Interviewer: What chemical problem does this site pose?

Designer: The target, a Knr4/Smi1-like domain-containing protein from Chitinophaga, offers helices and loops where acidic side chains lie among greasy ones. A binder has to cover the hydrophobic patches without stranding the charges beside them. All the structures and binding effects here are computed from modelled interfaces, not measured.

Interviewer: The target sequence is: MSNWTDDMIDYWRGRQVLLNEGTLIEMIAETESLICYRFPGDFKELYLQADGFATPGEADWPFCMWSLERITSEYLAHPTTDFIGFGEWIDTRTVIGFLKWKSGVYFQKQPQIAVAGTFRESLERMIDNEGQLQEES

The starting nanobody, numbered sequentially along its chain, is: QVQLVESGGGLVQAGGSLRLSCAASGFTDPPRLMYWYRQAPGKEREWVAAIITDNGYTEYADSVKGRFTISRDNAKNTVYLQMNSLKPEDTAVYYCYVLKRRRYWGQGTQVTVSA

Modelled complex:
């Protein structure tokens, strides 16, 4: 049975995205402890299969999904934040992520309006829109 | 193969200083986060300090703030822990640690602070 993570990974590989090997549930839990945040279930499902994108060489995709290590380092670099970034568009450096106190996916600079209801939905909408996401107007 | 090699431990009198080193090798990409932990006899291993190697951002446990400084030499892929104003309660085995899809621990280096 194929689940949505297999389909997503296949899609990215077809766009020549290099993926890190999957992580372990214990490593996700350790990250959650370090940043004081529990990732959604769909996020964990994907990261057990692929720990974000490897450094791109020839990727035909405009978005970079971060490894857990990078998610952690980006979070720790801010003195106080409720925002947990998980990726960015390469050309604009626009960051999306989670909020600790609210479900959904948000642009870092506009935390008032969710761009998707779930992590999975945000990725599926990117596929539907040539790798882009736009906030609701 | 991944290796984390600590050095610089030893015996020092209270109020003294030591500098620990941790050389990292064998990673496909250099670690973005490197940590120091310590474990005193009969206690659980505890976090001491962290550094983000890209930009030099650092964090410290409250018990060592103002006395310990973590730093990195990017050319040598090495992190340091400068320990000043050492106290007997700083006595522990100090470990270098990297979390990068797997846990990587160094072998540890003993620091002993005499009264």
């Amino acid at each position: 049975m194929s689940n949505w993570t297999d389909d997503m990974i296949d899609y990215w590989r077809g766009r020549q995205v290099l993926l890190n090997e999957g992580t372990l549930i214990e490593m996700i839990a350790e990250t959650e402890s370090l940043i004081c945040y529990r990732f959604p279930g769909d996020f964990k499902e994907l990261y057990l299969q692929a720990d974000g994108f490897a450094t791109p060489g020839e990727a035909d995709w405009p978005f970079c999904m971060w490894s857990l290590e990078r998610i952690t380092s980006e979070y720790l670099a801010h003195p106080t934040t409720d925002f947990i970034g998980f990726g960015e568009w390469i050309d604009t450096r626009t960051v999306i992520g989670f909020l600790k106190w609210k479900s959904g996916v948000y642009f870092q600079k506009q935390p008032q309006i969710a761009v998707a209801g779930t992590f999975r939905e945000s990725l599926e909408r990117m596929i539907d829109n040539e790798g882009q996401l736009q906030e609701e107007s | 193969q991944v290796q984390l090699v600590e050095s610089g431990g030893g015996l020092v009198q209270a109020g003294g200083s030591l500098r620990l080193s941790c050389a990292a090798s064998g990673f496909t990409d250099p670690p973005r986060l490197m940590y120091w932990y310590r474990q005193a006899p009969g206690k659980e291993r505890e976090w001491v300090a962290a550094i983000i190697t890209d930009n030099g951002y650092t964090e410290y446990a409250d018990s060592v703030k103002g006395r310990f400084t973590i730093s990195r030499d990017n050319a040598k892929n090495t992190v340091y822990l400068q320990m000043n104003s050492l106290k007997p309660e700083d006595t522990a085995v100090y470990y270098c640690y990297v979390l990068k899809r797997r846990r990587y621990w160094g072998q540890g280096t003993q620091v002993t602070v005499s009264a």

The first step swaps the binder's leucine 99 to methionine, in CDR3. What happens?

Designer: The predicted effect is positive, so Met99 enters the running best. Like leucine, it rests against the target's Met27 and Glu30. Its partners don't change, so I can only infer that a flexible, unbranched chain fits this helix more comfortably.

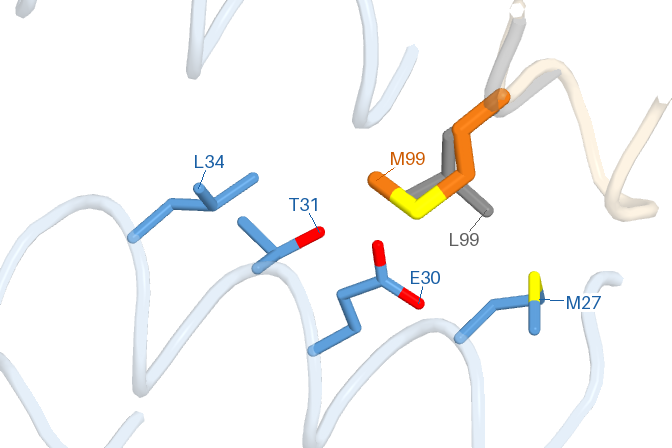
Leucine 99 to methionine beside target Met27 and Glu30, with the old side chain gray, the new one orange and target residues blue. Throughout, dashed lines are the polar contacts of just the one model drawn; only those that persist from model to model count as bonds in the text.

Interviewer: What about isoleucine 52 to proline with lysine 100 to methionine?

Designer: That ranks far worse, with no reliable docking. In CDR2, Ile52 lay against the target's Ser73, Leu76 and Ala77, while Lys100 in CDR3 formed a salt bridge with its Glu69. Proline constrains the backbone and methionine has no charge, so either could be responsible.

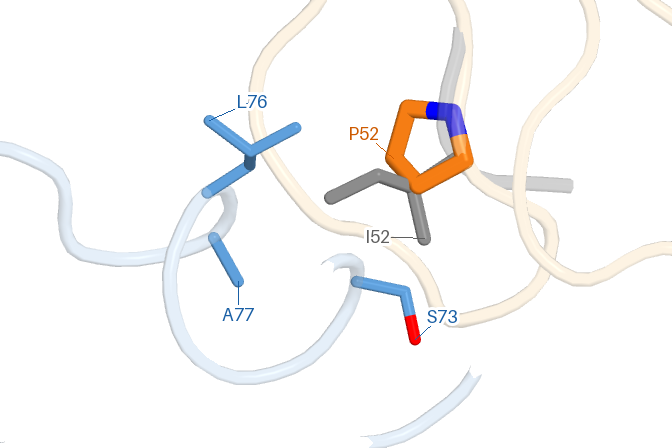
Isoleucine 52 to proline, overlaid on the earlier pose near target Ser73, Leu76 and Ala77.

Interviewer: Next come leucine 33 to tyrosine, tyrosine 35 to glutamate and lysine 100 to glycine.

Designer: The predicted effect is strongly negative, and the placement becomes uncertain. In CDR1, Leu33 touched the target's Thr72 and Ser73 and made a backbone hydrogen bond to Glu69, while Tyr35 only grazed the target's Leu34. Tyrosine may crowd that helix, glutamate brings acid toward an acidic surface, and glycine removes the salt bridge.

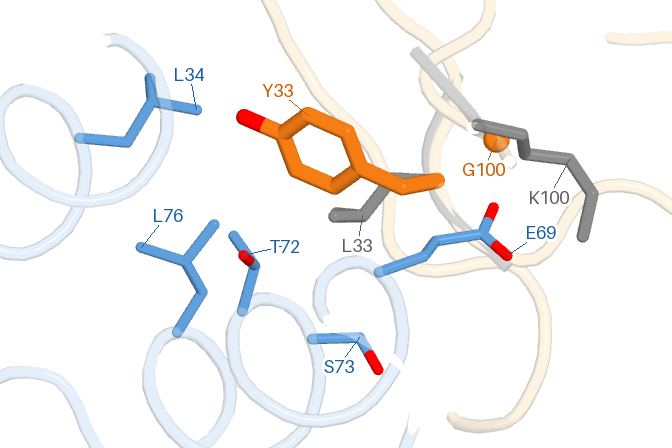
Leucine 33 to tyrosine and lysine 100 to glycine, overlaid on the earlier pose near target Glu69, Thr72 and Ser73.

Interviewer: And tyrosine 35 to tryptophan, isoleucine 52 to methionine and arginine 101 to lysine?

Designer: Far worse in rank, without a dependable pose. Arg101 in CDR3 lay along the target's Asn20, Glu21 and Thr23 and paired with Asp51. Lysine keeps the charge but lacks arginine's flat, hydrogen-bonding head. That may matter, as may the bulk of Trp35 or the change at 52.

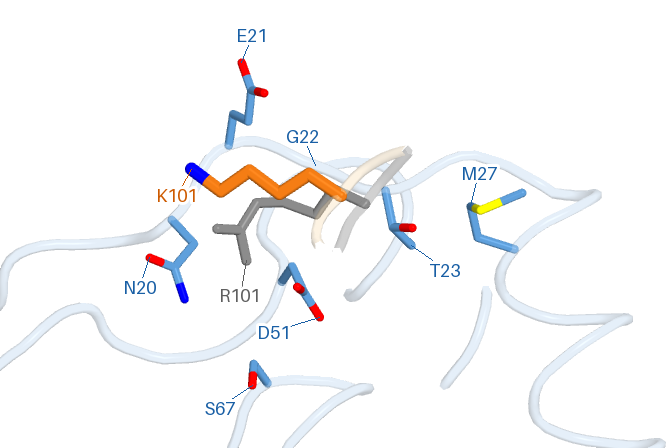
Arginine 101 to lysine, overlaid on the earlier pose near target Asn20, Glu21, Thr23 and Asp51.

Interviewer: How about proline 31 to valine, arginine 32 to tryptophan and isoleucine 52 to methionine?

Designer: This ranks better, and all three carry forward. The binder's Arg32 sat near the target's Arg70, like charge against like. Trp32 keeps the packing on Glu69 and Arg70 and the backbone bond to Glu69, presumably without that repulsion. Val31, like proline, just brushes Glu69, and Met52 narrows its contacts to Leu76. The binder's Asp29 also gains a hydrogen bond to the target's Asn20. The credit can't be divided.

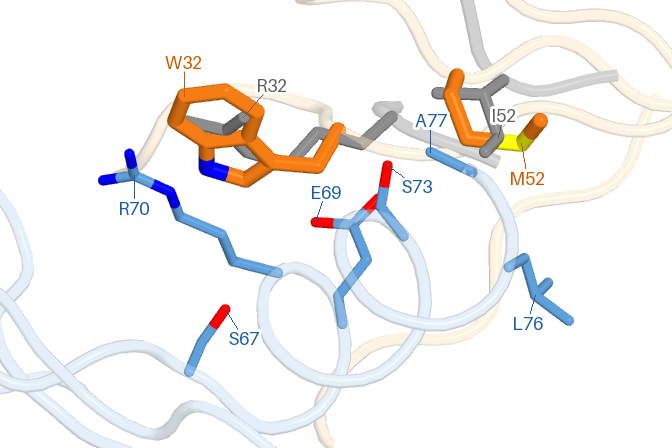
Arginine 32 to tryptophan and isoleucine 52 to methionine, with target Glu69, Arg70 and Leu76.

Interviewer: What do arginine 102 to valine and arginine 103 to asparagine do?

Designer: Their predicted effect is sharply negative, leaving no trustworthy pose. Arg102 paired with the target's Glu21 and leaned on Leu24, and Arg103 covered Met27. Shorter, neutral side chains probably lose both reach and attraction to this acidic surface.

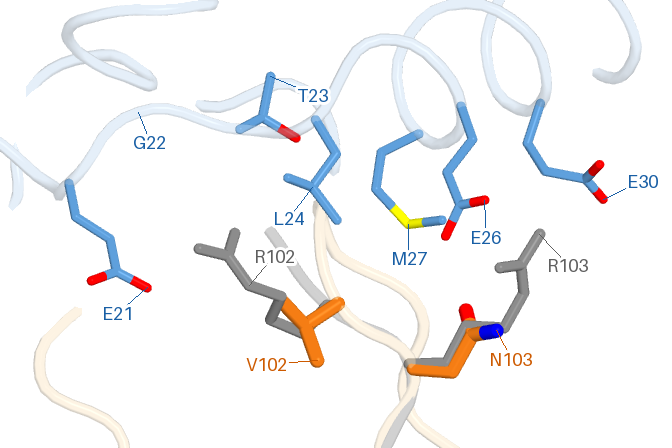
Arginine 102 to valine and arginine 103 to asparagine, overlaid on the earlier pose near target Glu21, Leu24 and Met27.

Interviewer: Suppose arginine 102 to valine comes with tyrosine 35 to aspartate.

Designer: It ranks far worse too, and finds no convincing placement. Keeping Arg103 isn't enough, which casts suspicion on losing Arg102 from the target's Glu21 and Leu24. But Asp35 adds an acid, which could also hurt.

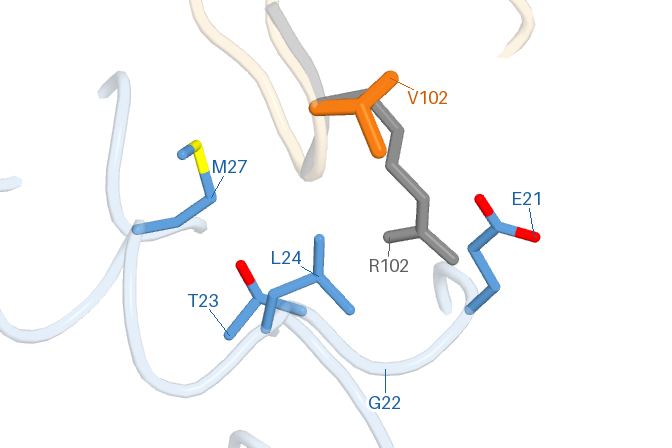
Arginine 102 to valine, overlaid on the earlier pose near target Glu21 and Leu24.

Interviewer: What about threonine 28 to leucine with threonine 58 to alanine?

Designer: The predicted effect is positive, and the running best takes both. Thr28 in CDR1 hardly reached the target, whereas Leu28 nestles against its Leu18 and Ala54. Position 58 in CDR2 has no lasting contact either way, so the new hydrophobic packing is the likelier cause.

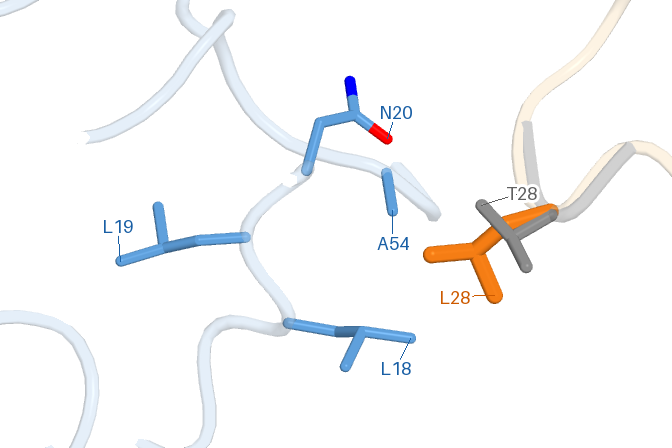
Threonine 28 to leucine, with target Leu18 and Ala54.

Interviewer: And aspartate 54 to glycine with arginine 103 to tyrosine?

Designer: The pair ranks better and is kept. The binder's Asp54, in CDR2, sat near the target's Glu74; glycine makes no stable contact but plausibly relieves the repulsion. Tyr103 still covers the target's Met27, and meets Glu30 with a hydrogen bond where arginine had a salt bridge.

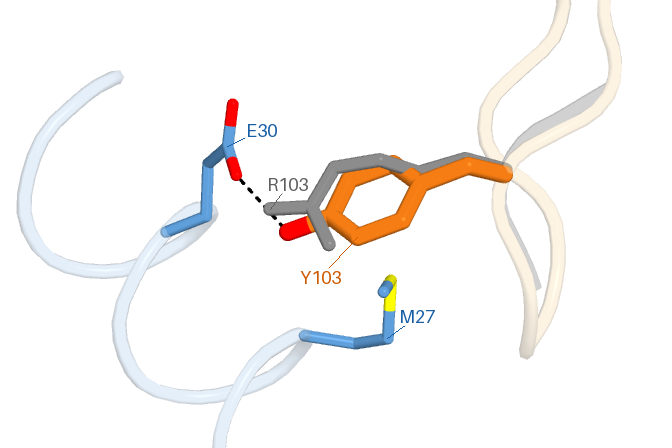
Arginine 103 to tyrosine, with target Met27 and Glu30.

Interviewer: Now take arginine 101 to glycine with arginine 102 to glutamate.

Designer: The predicted effect is heavily negative, with the docking unresolved. Glycine can't replace Arg101's salt bridge to the target's Asp51. Arg102, which in the running best hydrogen-bonds to the backbone of target Gly22 and touches Leu24, gives way to an acid that likely suits this loop poorly.

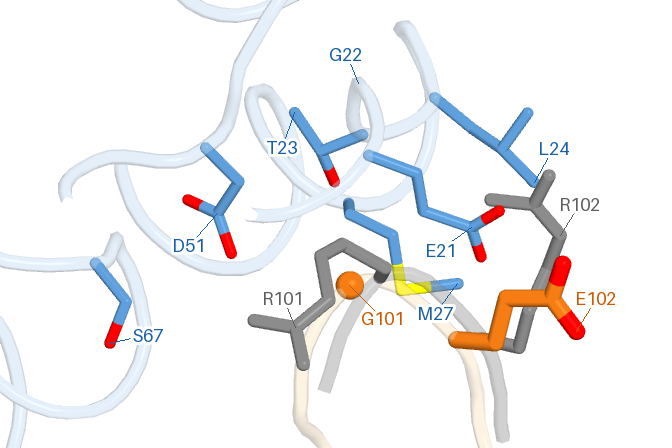
Arginine 101 to glycine and arginine 102 to glutamate, overlaid on the earlier pose near target Gly22, Leu24 and Asp51.

Interviewer: How do leucine 28 to threonine and methionine 99 to phenylalanine fare?

Designer: They rank far worse, though the complex still forms in the model. Thr28 gives up the packing on the target's Leu18 and Ala54, and Phe99 keeps Met27 but loses Glu30. The binder's Asp29 also stops packing on Asn20. A rigid ring may fit poorly at 99, but the loss at 28 clouds that reading.

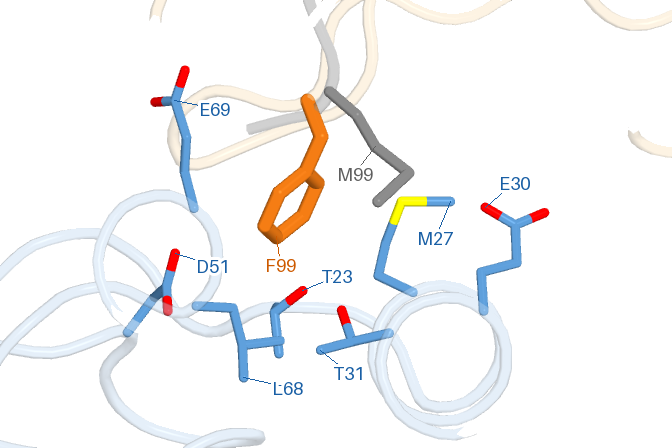
Methionine 99 to phenylalanine, with target Met27 and Glu30.

Interviewer: What of aspartate 29 to phenylalanine, lysine 100 to glutamine and arginine 101 to glycine?

Designer: Strongly negative in predicted effect, with no credible pose. Phenylalanine's ring can't make Asp29's hydrogen bond to the target's Asn20, and the other swaps remove the charges paired with Glu69 and Asp51. Together that is probably too much polar anchoring to lose.

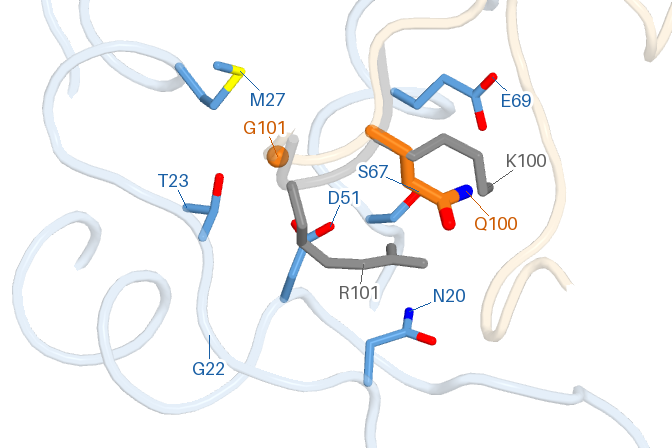
Lysine 100 to glutamine and arginine 101 to glycine, overlaid on the earlier pose near target Asp51 and Glu69.

Interviewer: And aspartate 29 to asparagine, tyrosine 57 to glutamate and arginine 102 to tyrosine?

Designer: That ranks far worse. Asn29 keeps the hydrogen bond to the target's Asn20 and adds one to the backbone of Thr55, but neighbouring Leu28 loses its packing. Glu57 in CDR2 touches the target's Ala77, as tyrosine did, while Tyr102 lets go of Gly22 and Leu24. The losses at 28 and 102 seem to outweigh the new bond.

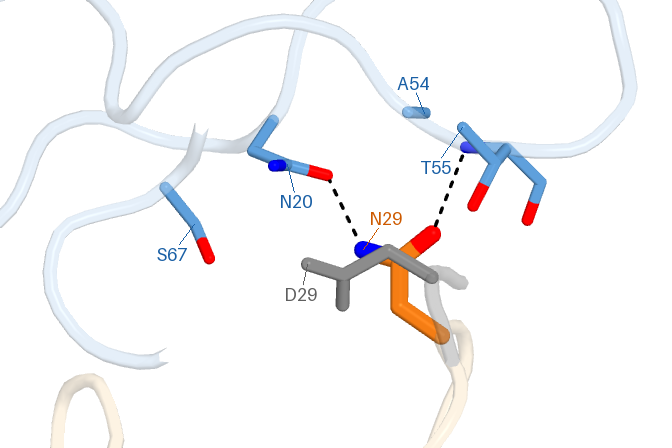
Aspartate 29 to asparagine, with target Asn20, Ala54 and Thr55.

Interviewer: What happens with tyrosine 35 to phenylalanine and tyrosine 103 to arginine?

Designer: The ranking is essentially unchanged, so the running best stands. Phe35 skims the target's Leu34 as tyrosine did, and Arg103 covers Met27 and regains the salt bridge to Glu30. Either residue seems to serve at 103, hinting that the earlier gain owed more to removing the binder's Asp54.

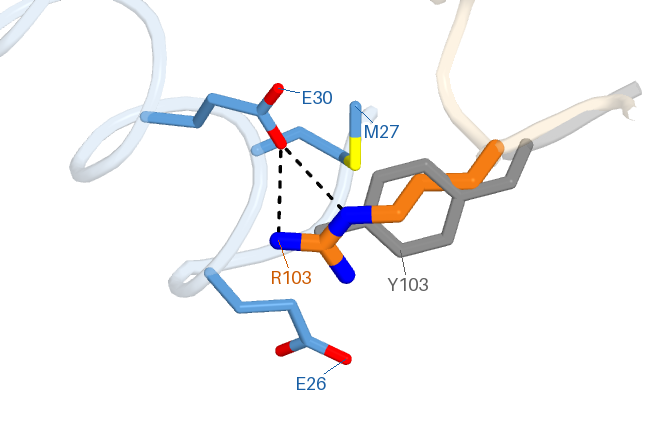
Tyrosine 103 to arginine, with target Met27 and Glu30.

Interviewer: How about methionine 52 to valine with arginine 101 to glycine?

Designer: The predicted effect is very negative, and no pose is convincing. Valine may be too short to follow Met52 onto the target's Ser73 and Leu76, and glycine abandons Asp51 and the loop around Asn20.

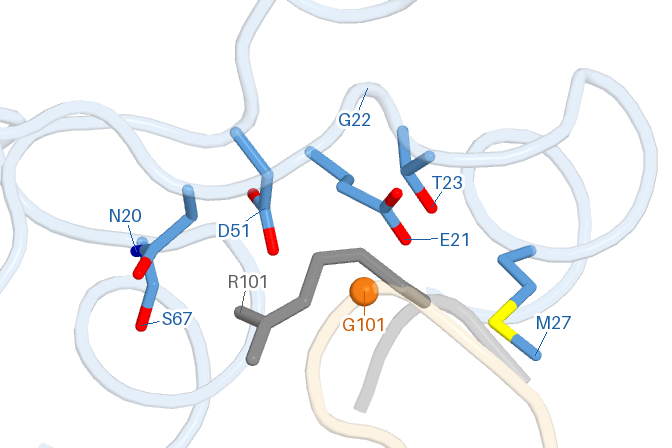
Arginine 101 to glycine, overlaid on the earlier pose near target Asn20 and Asp51.

Interviewer: And lysine 100 to glutamine with arginine 101 to lysine?

Designer: These chemically mild swaps rank far worse, without a settled placement. Glutamine can't form a salt bridge with the target's Glu69, and lysine may not reproduce arginine's fit at Asp51. A single positive charge here apparently isn't enough.

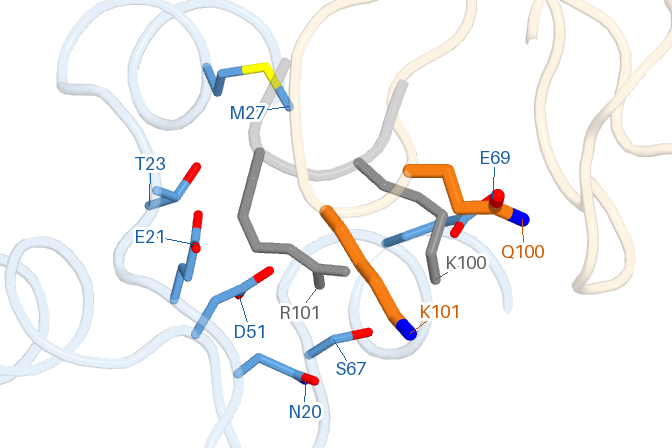
Lysine 100 to glutamine and arginine 101 to lysine, overlaid on the earlier pose near target Asp51 and Glu69.

Interviewer: What about tryptophan 32 to arginine, methionine 52 to isoleucine and arginine 102 to glutamate?

Designer: The predicted effect is deeply negative, and the docking is uncertain. Arginine replaces the ring lying on the target's Glu69 and Arg70, and isoleucine replaces the methionine on Ser73 and Leu76. Both were in the starting design, which did dock, so I suspect Glu102, where Arg102 held Gly22 and Leu24.

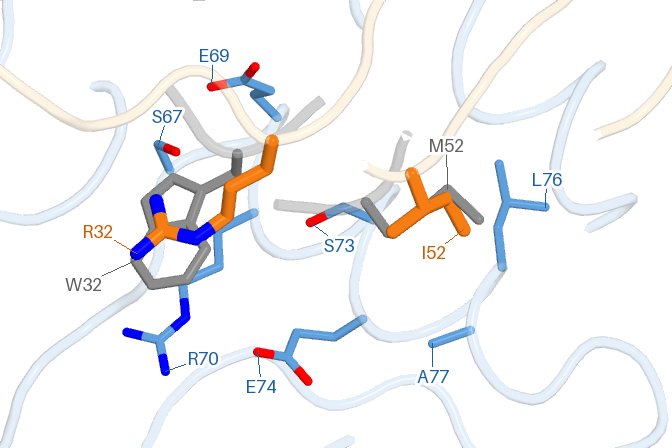
Tryptophan 32 to arginine and methionine 52 to isoleucine, overlaid on the earlier pose near target Glu69, Arg70 and Leu76.

Interviewer: Which design is best overall?

Designer: The one carrying Leu28, Val31, Trp32, Met52, Gly54, Ala58, Met99 and Tyr103. It ranks far better than the start, with a confidently predicted interface. Its sequence is: QVQLVESGGGLVQAGGSLRLSCAASGFLDPVWLMYWYRQAPGKEREWVAAIMTGNGYAEYADSVKGRFTISRDNAKNTVYLQMNSLKPEDTAVYYCYVMKRRYYWGQGTQVTVSA

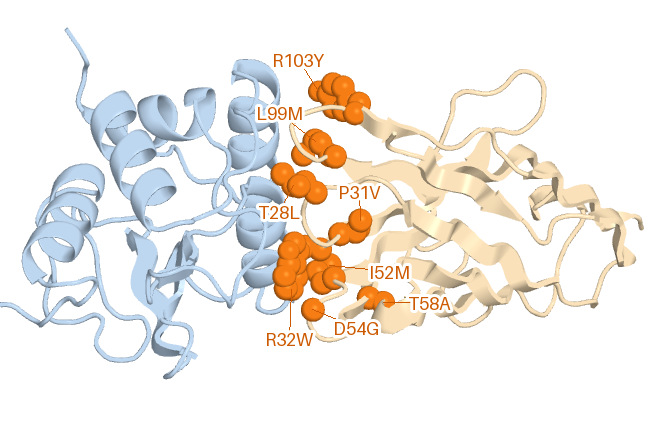
The whole final complex, target pale blue and binder pale orange, with side chains that differ from the start as orange spheres.

Interviewer: So what does this target want?

Designer: The predictions favor a basic CDR3: Lys100 for the target's Glu69, Arg101 for Asp51, and Arg102 for the loop around Gly22. Every variant altering these ranks far worse, though none changes just one residue. Beside them, flexible Met99 and either tyrosine or arginine at 103 cover the target's Met27 and Glu30.

Elsewhere, the predictions favor hydrophobic Leu28 on the target's Leu18 and Ala54, hydrogen-bonding Asp29 at Asn20, and Trp32, Leu33, Met52 and Tyr57 along the helix from Glu69 to Ala77. They lean against stripping CDR3 of positive charge, adding acids at binder positions 35, 57 or 102, and leaving like charges facing the target's Arg70 or Glu74.